# Redesigning a minibinder against a DUF3368 protein

The target was the DUF3368 domain-containing protein from Staphylothermus marinus.

Target sequence: MCSGNITILVYGDMLLFETINDLLSKLGFKTQYVISSKEYLVKIIKEDYSEKNTIDYAIILNSESIEEIYSYMEKAGLVITNNCIEDNNIVCIKDNDKTYVASILFSLLGIPIDELMKIVDREHRRIVLKAYTYLMYRVINNEVKRLV

Starting binder: MTLEEFEEMRQGYIKIVEEYDAAGDAESEEAVRKFKAAFADLAEKYEALFEKALKAFSPAQQEVFRAFREKVKKLRSQ

Structure prediction before any mutation:
């Protein structure tokens, strides 16, 4: 039976993985994780029995190989990366701050900003705001480019 | 809305964060209420623009975003 689990792959960044898992726990989600070489998988679950492992989001920072990014684009529903290739399935980011990247993910998952603001440390609140306005900046920039 | 107007609005939210942080703790009911109202307002604005923002992604990815957001709603505590 499909339970609607969400699987997030964090590639090669244990600190980002720990940040995401910690924040998910503080937001009240139940998670499981699997660590295998450079792949850190976080599953947001409802039940202990999981369905087939598919990757819904892949977060790939500081990859030295474009081929790795393309490989994960074939496996995952979306790739968040700082190696910005022009592709409609890539969320291109330029800030590697762990809270920023986690917040980008959470904004895409639809977690309300006020819920995240309650649980982050004081010094991170401005970066959460920056992350949550990312998609709005994309829309506004796109409209400006069309006028040119 | 222009980028300049949007950035001015965002700077306004940053100022509210700074005022809340300066209050120290939750003893200032006014600071807490203003903070909560501002970020509830921002959350609504974000959701109102979400469908426009999705157009930057492929149709397949748009379905993924919508499906995952529904999954998140079901996975959050009752």
């Amino acid at each position: 039976m499909c339970s609607g689990n969400i699987t997030i792959l964090v590639y090669g960044d244990m600190l980002l993985f720990e940040t995401i898992n910690d924040l998910l726990s503080k937001l009240g989600f139940k998670t499981q994780y699997v660590i295998s070489s450079k792949e850190y998988l976080v599953k947001i679950i409802k039940e202990d029995y999981s369905e087939k492992n598919t990757i819904d989001y892949a977060i790939i920072l500081n990859s030295e190989s474009i081929e790795e990014i393309y490989s994960y684009m074939e496996k995952a529903g979306l790739v968040i990366t700082n190696n910005c290739i022009e592709d409609n399935n890539i969320v291109c980011i330029k800030d590697n701050d762990k809270t920023y990247v986690a917040s980008i993910l959470f904004s895409l998952l639809g977690i309300p900003i006020d819920e995240l603001m309650k649980i982050v440390d004081r010094e991170h609140r401005r970066i959460v705001l920056k992350a949550y306005t990312y998609l709005m900046y994309r829309v506004i920039n796109n409209e400006v480019k069309r006028l040119v | 809305m222009t980028l300049e107007e949007f950035e001015e609005m965002r700077q306004g939210y940053i100022k509210i964060v700074e005022e809340y942080d300066a209050a120290g703790d939750a003893e200032s009911e006014e600071a807490v209420r203003k903070f909560k109202a501002a970020f509830a307002d921002l959350a609504e604005k974000y959701e109102a623009l979400f469908e426009k923002a999705l157009k930057a992604f492929s149709p397949a990815q748009q379905e993924v975003f919508r499906a995952f957001r529904e999954k998140v709603k079901k996975l959050r505590s009752q």

All structures and changes in binding described here were predicted by a computational model, and none was measured.

## 1. R76->Q

Changing R76->Q in the binder's third helix was predicted to destabilize the complex severely. Arginine had rested against target F29 and formed a salt bridge with target E115. With glutamine, the binder could not be placed reliably. The shorter, uncharged side chain may have supplied too little of either interaction. The starting design remained the template, the best so far and the basis for the next change.

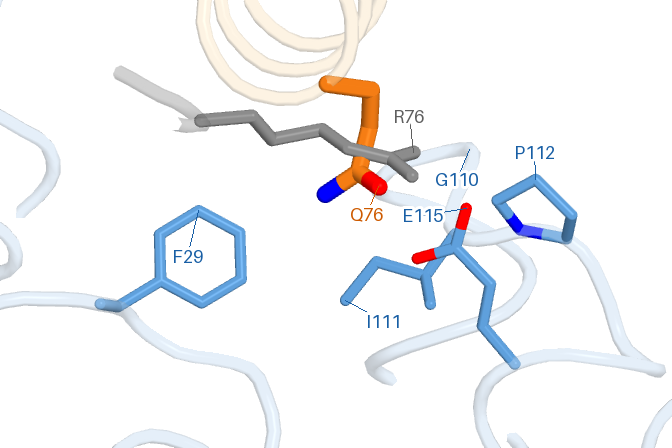
R76->Q overlaid on the template's pose, with the old side chain gray, the new one orange, and target F29, I111, P112 and E115 blue. The close-ups each come from a single predicted structure, whose polar contacts are dashed; a bond that most other predictions lack is treated as absent in the text.

## 2. K71->R and L75->E

Together, K71->R and L75->E in helix 3 were predicted to be neutral. Leucine had lain among target I6, F29, I44, I45 and K46, whereas glutamate only grazed F29 and K46. At binder position 71, arginine moved a backbone hydrogen bond from target N5 to G4 and reached target K46. Binder R76 also picked up target L27. These gains may have offset the loss of hydrophobic packing, but the pair did not separate the effects. The template was kept.

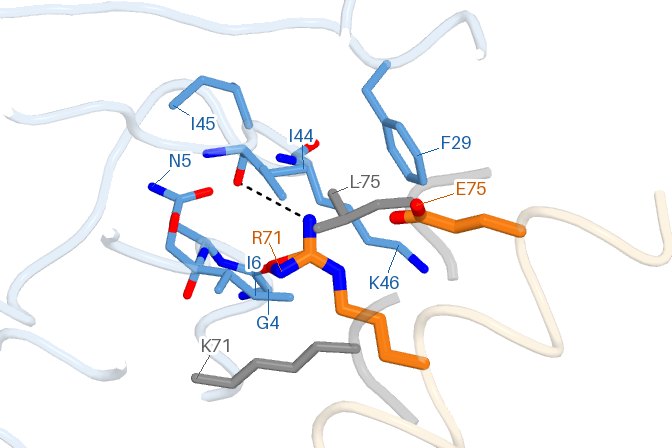
K71->R and L75->E beside target G4, N5, I6, F29 and K46.

## 3. R76->W

The change R76->W was expected to enhance affinity. Tryptophan gave up the salt bridge but still touched target F29 and E115, spread onto L27, I111 and P112, and hydrogen-bonded to the L27 backbone. Elsewhere, binder V72 gained target I6, while binder F57 and L75 lost target L78 and F29, respectively.

Glutamine and tryptophan both removed the positive charge, with opposite results. This site therefore seemed to reward a side chain large enough to cover its mostly nonpolar surface. The design with W76 became the template.

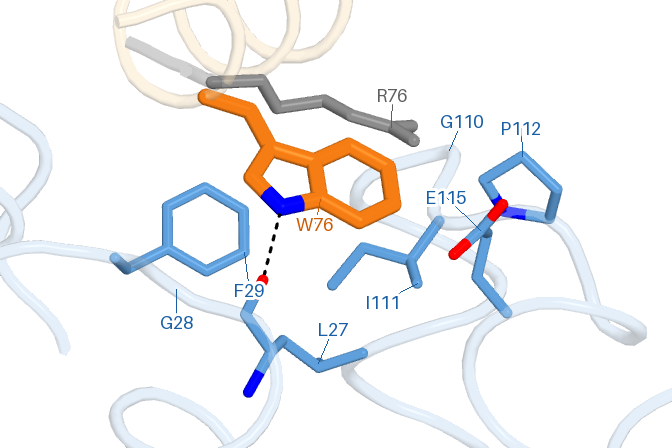
R76->W among target L27, F29, I111, P112 and E115.

## 4. Y46->R and F68->Y

Combining Y46->R in helix 2 with F68->Y in helix 3 was predicted to be deleterious. Arginine hydrogen-bonded to the backbones of target S107 and Y132, but lacked tyrosine's packing on S107 and its bond to that side chain. Binder Y68 stayed against target D56 and Y57 and added a hydrogen bond to D56. Meanwhile, binder L42 lost target I113, and binder R69 lost target S107 and L109. The new bonds apparently did not repay the disturbance, although neither change could be blamed alone. Both were dropped.

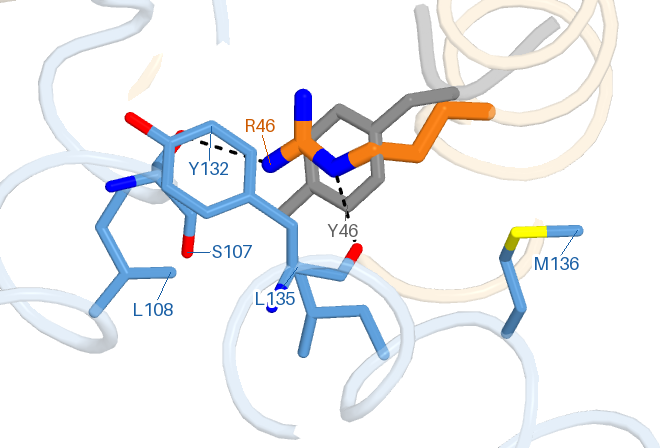
Y46->R near target S107, Y132, L135 and M136.

## 5. L75->A

Shortening a helix 3 side chain with L75->A was expected to reduce affinity. Leucine had spanned target G4, I6, I44, I45 and K46. Alanine reached only target F29, and binder K71 lost its hydrogen bond to the target N5 backbone. A methyl group was probably too small for this patch. Glutamate had been tolerated here, but it was longer, came with K71->R and sat in an earlier template. L75 was retained.

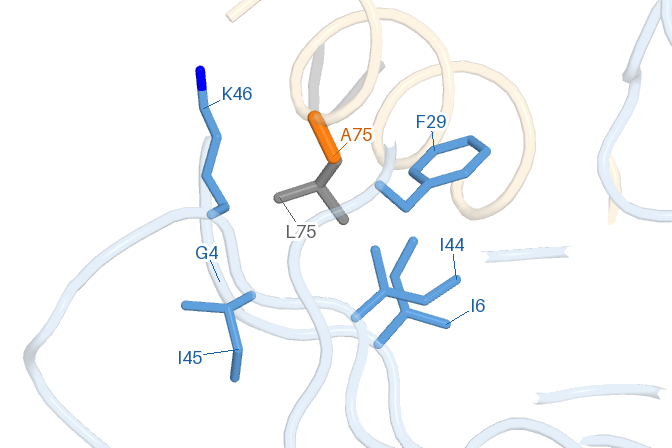
L75->A facing target I6, F29, I44, I45 and K46.

## 6. A56->Y

The change A56->Y, at the end of helix 2, was predicted to be neutral. Alanine had made no lasting contact with the target, and tyrosine reached target R146. Aromatic rings can lie favorably against arginine, but this contact may have been too peripheral to matter. The template did not change.

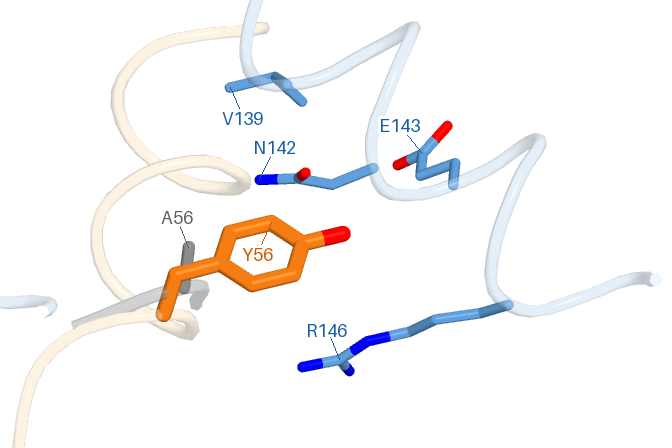
A56->Y near target V139, N142, E143 and R146.

## 7. V17->I

In helix 1, V17->I was predicted to stabilize the complex. Valine had touched only target R125, while isoleucine also reached R126 and L129 on the same target helix. Binder I14 lost its own contact with L129. The extra carbon probably improved the fit against the leucine and the nonpolar stems of the arginines, which offer packing surface despite their charged tips. I17 was carried forward.

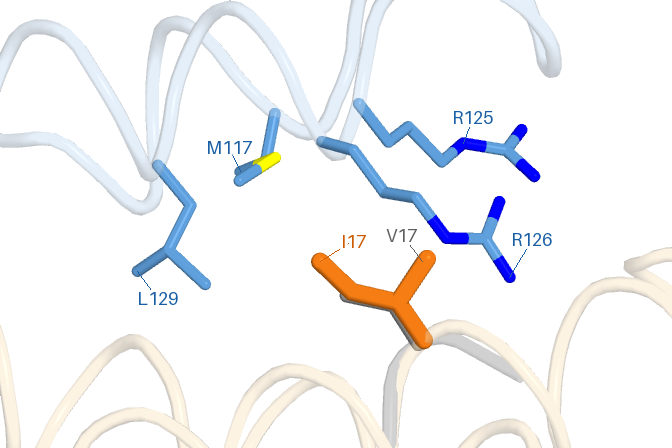
V17->I against target R125, R126 and L129.

## 8. Y46->Q and F65->M

The pair Y46->Q and F65->M was predicted to be beneficial. In this template, binder Y46 had leaned on target S107, Y132, L135 and M136. Glutamine kept the Y132 contact and hydrogen-bonded to the backbones of target I111 and I113. In helix 3, methionine kept phenylalanine's contact with target L78 but not with L108.

Other contacts rearranged too. Binder A53 gained target L135, and binder F57 gained target N89 and V91, while binder L42, R69 and W76 lost links to target M136, L108 and L27, respectively. An amide can both donate and accept hydrogen bonds, which plausibly suited the exposed target backbone, but neither change was tested alone. Both entered the template.

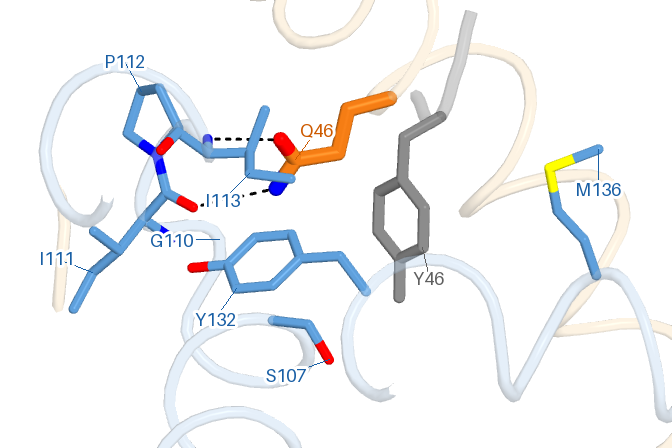
Y46->Q beside target S107, I111, P112, I113 and Y132.

## 9. S77->N

Near the binder's C-terminus, S77->N was expected to leave affinity about unchanged. Serine had only brushed target K46, and asparagine found no consistent partner. Exchanging small polar residues at the rim seemed to matter little, and S77 stayed.

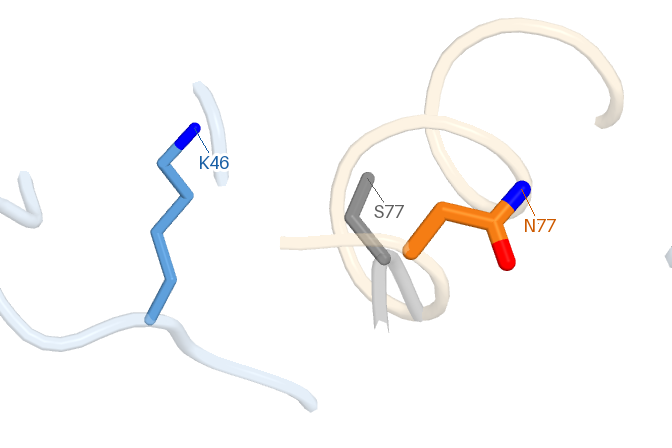
S77->N near target K46.

## 10. F39->Y

Adding a hydroxyl in helix 2 through F39->Y was predicted to be strongly deleterious. Phenylalanine had nestled against target I113, D114 and M117, and tyrosine lost I113. Binder F35, A43 and V64 also parted from target M117, P112 and G77, respectively, although binder F57 and Q61 gained contacts around target L78. The hydroxyl made no hydrogen bond to the target, so it may have crowded a snug site or been costly to strip of water. The template kept F39.

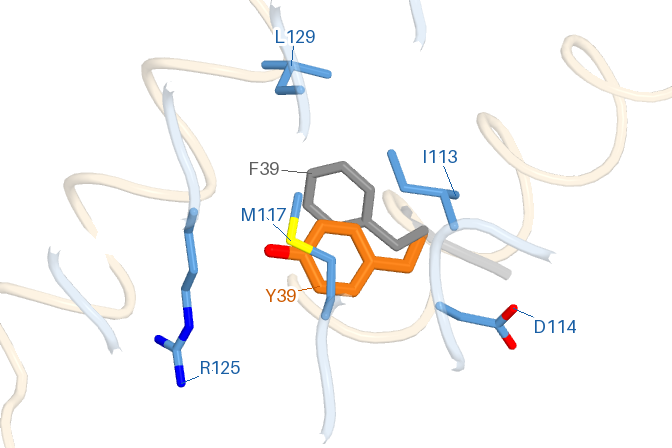
F39->Y against target I113, D114 and M117.

## 11. D25->E

The helix 1 change D25->E was predicted to be neutral. Aspartate had made only glancing contact with target R122, and glutamate had no persistent contact. A backbone hydrogen bond between binder D21 and target R122 disappeared without evident cost. With its charge preserved, this outlying position apparently had little influence. The change was not adopted.

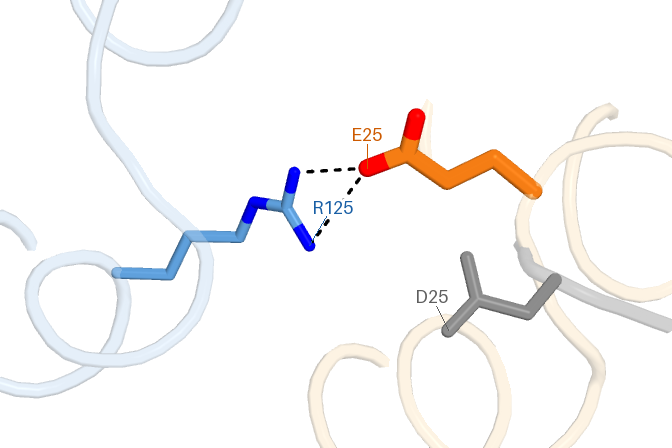
D25->E near target R125, with the old binder overlaid on the new pose.

## 12. R10->Q and L49->M

Making R10->Q in helix 1 and L49->M in helix 2 was predicted to stabilize the complex. Arginine had simply rested on target T133, whereas glutamine hydrogen-bonded to it. Methionine preserved leucine's contact with target M136 and also extended to T133. Threonine carries both a hydroxyl and a methyl group, so a polar partner and a flexible nonpolar one may have complemented it well. Their separate contributions were unknown, and both joined the template.

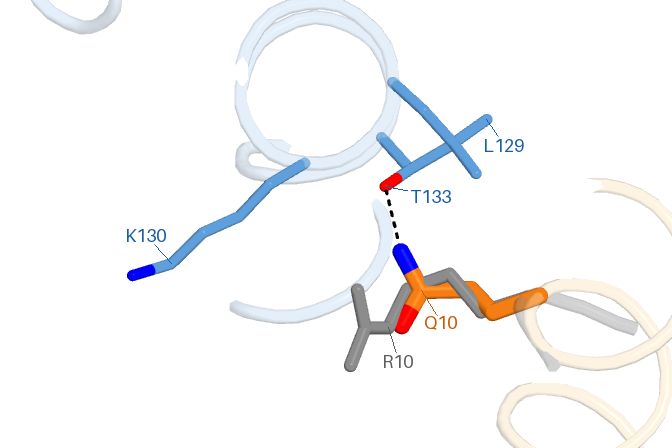
R10->Q beside target L129, K130 and T133.

## 13. I17->L and A40->P

The design with I17->L and A40->P was expected to reduce affinity sharply. Binder I17 had fitted against target R125, R126 and L129, while binder A40 had scarcely met target D114. No dependable arrangement emerged for the variant, so its contacts could not explain the result. Proline lacks the backbone NH needed for helical hydrogen bonding and may have distorted helix 2, though leucine's different branching could also have contributed. The template was unchanged.

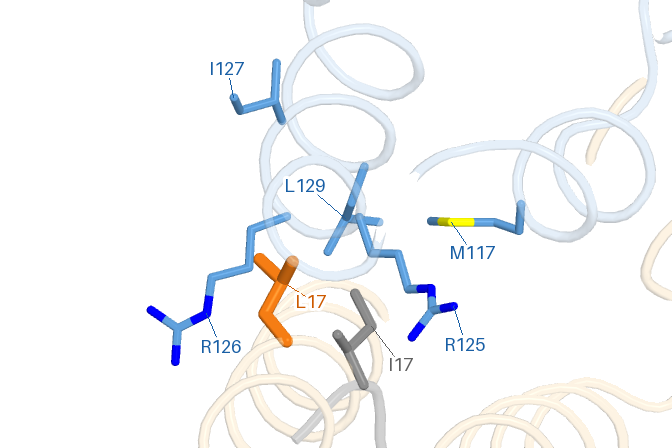
I17->L overlaid on the template's pose, near target M117, R125, R126 and L129.

## 14. D21->R and A43->W

Introducing D21->R in helix 1 and A43->W in helix 2 was predicted to destabilize the complex greatly. Aspartate had touched target R122 and formed a salt bridge with target R125, and alanine had sat against target P112. The variant's binding position was too uncertain to read contacts from. Charge repulsion between arginines and crowding by tryptophan were both plausible causes. Neither change was kept.

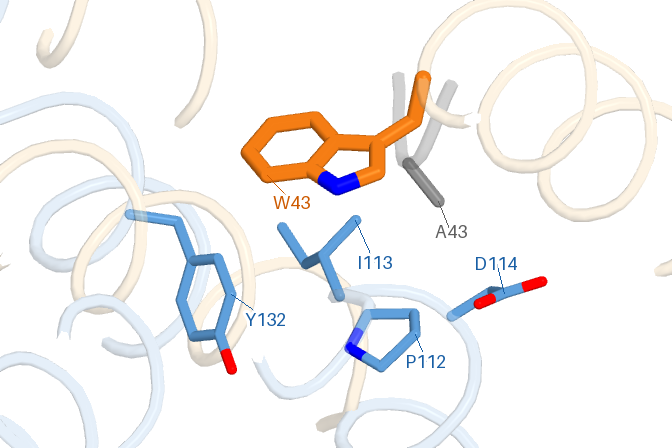
A43->W superimposed on the template's pose, beside target P112, I113, D114 and Y132.

## 15. F6->Y and M65->I

Together, F6->Y in helix 1 and M65->I in helix 3 were predicted to be highly deleterious. Tyrosine hydrogen-bonded to target T133 and kept Y137, but traded I140 for Y134. Isoleucine lost methionine's contact with target L78 and only skimmed I6, D56 and Y57.

The whole binder shifted, gaining some contacts while its L3, F35 and F39 lost target I140, R125 and D114, respectively. Either the new hydroxyl or the stiffer, branched isoleucine might have driven this movement. The template kept F6 and M65.

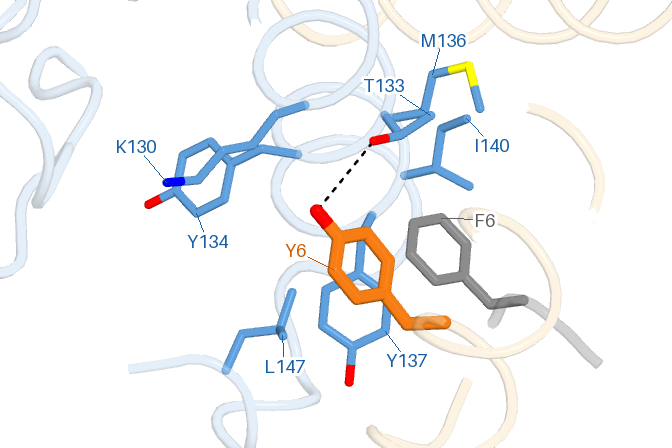
F6->Y among target T133, Y134, Y137 and I140.

## 16. A40->I and K74->L

The combination of A40->I in helix 2 and K74->L in helix 3 was expected to reduce affinity. Isoleucine pressed against target D114, while leucine lost lysine's faint contacts with target M1 and C2. Binder M9, M49 and K52 gained packing around target M136 and V139, but binder Q46 lost target P112 and its hydrogen bonds to the I111 and I113 backbones. Extra bulk at position 40 may have pushed helix 2 away from that segment, although the changes were not separated. Both were discarded.

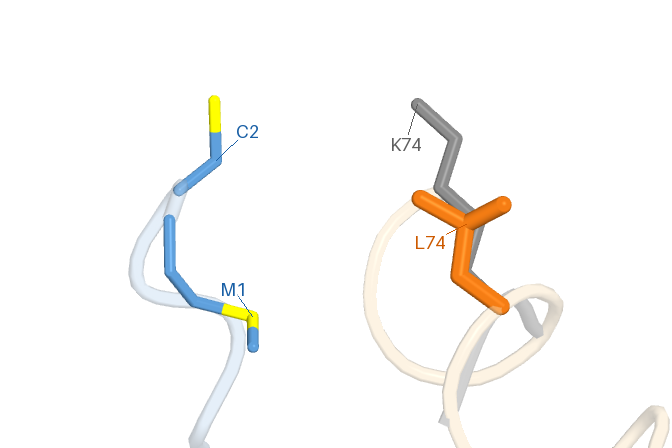
K74->L near target M1 and C2.

## The resulting binder

Design 12 was the best overall, carrying R10->Q, V17->I, Y46->Q, L49->M, F65->M and R76->W. Together these changes were expected to enhance affinity greatly over the start, and the interface was predicted with confidence.

Final binder: MTLEEFEEMQQGYIKIIEEYDAAGDAESEEAVRKFKAAFADLAEKQEAMFEKALKAFSPAQQEVMRAFREKVKKLWSQ

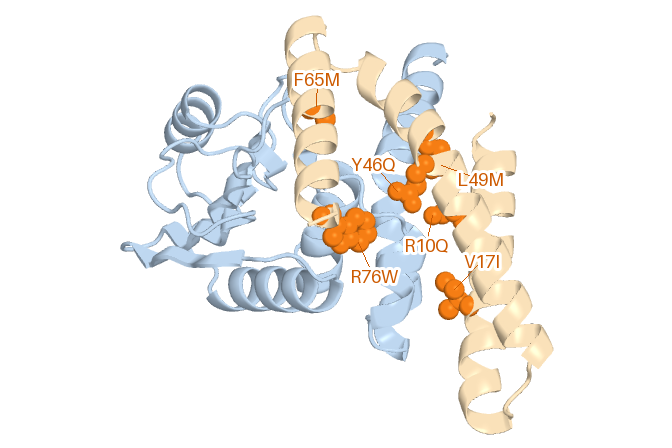
The final complex, with the target pale blue, the binder pale orange and the changed side chains as orange spheres.

## What this target wants from a binder

The predictions favored well-fitted nonpolar side chains on all three binder helices. The clearest cases were a large aromatic at 76 over target F29, I111 and P112, isoleucine at 17 against target R125, R126 and L129, and phenylalanine at 39 against target I113 and M117. At binder position 75, leucine outperformed alanine.

With less certainty, because the changes came in pairs, they favored glutamine at binder position 46 for the target I111 and I113 backbones, glutamine at 10 for target T133, and flexible methionines at 49 and 65. Similar evidence supported keeping binder F6, an acid at 21 opposite target R125, and small residues at 40 and 43.

The predictions argued against tyrosine at 39 and glutamine at 76, and cast suspicion on proline or added bulk at the close approach of helix 2, and on positive charge facing the target's arginines. The changes tried at peripheral positions 25, 56 and 77 brought no predicted benefit.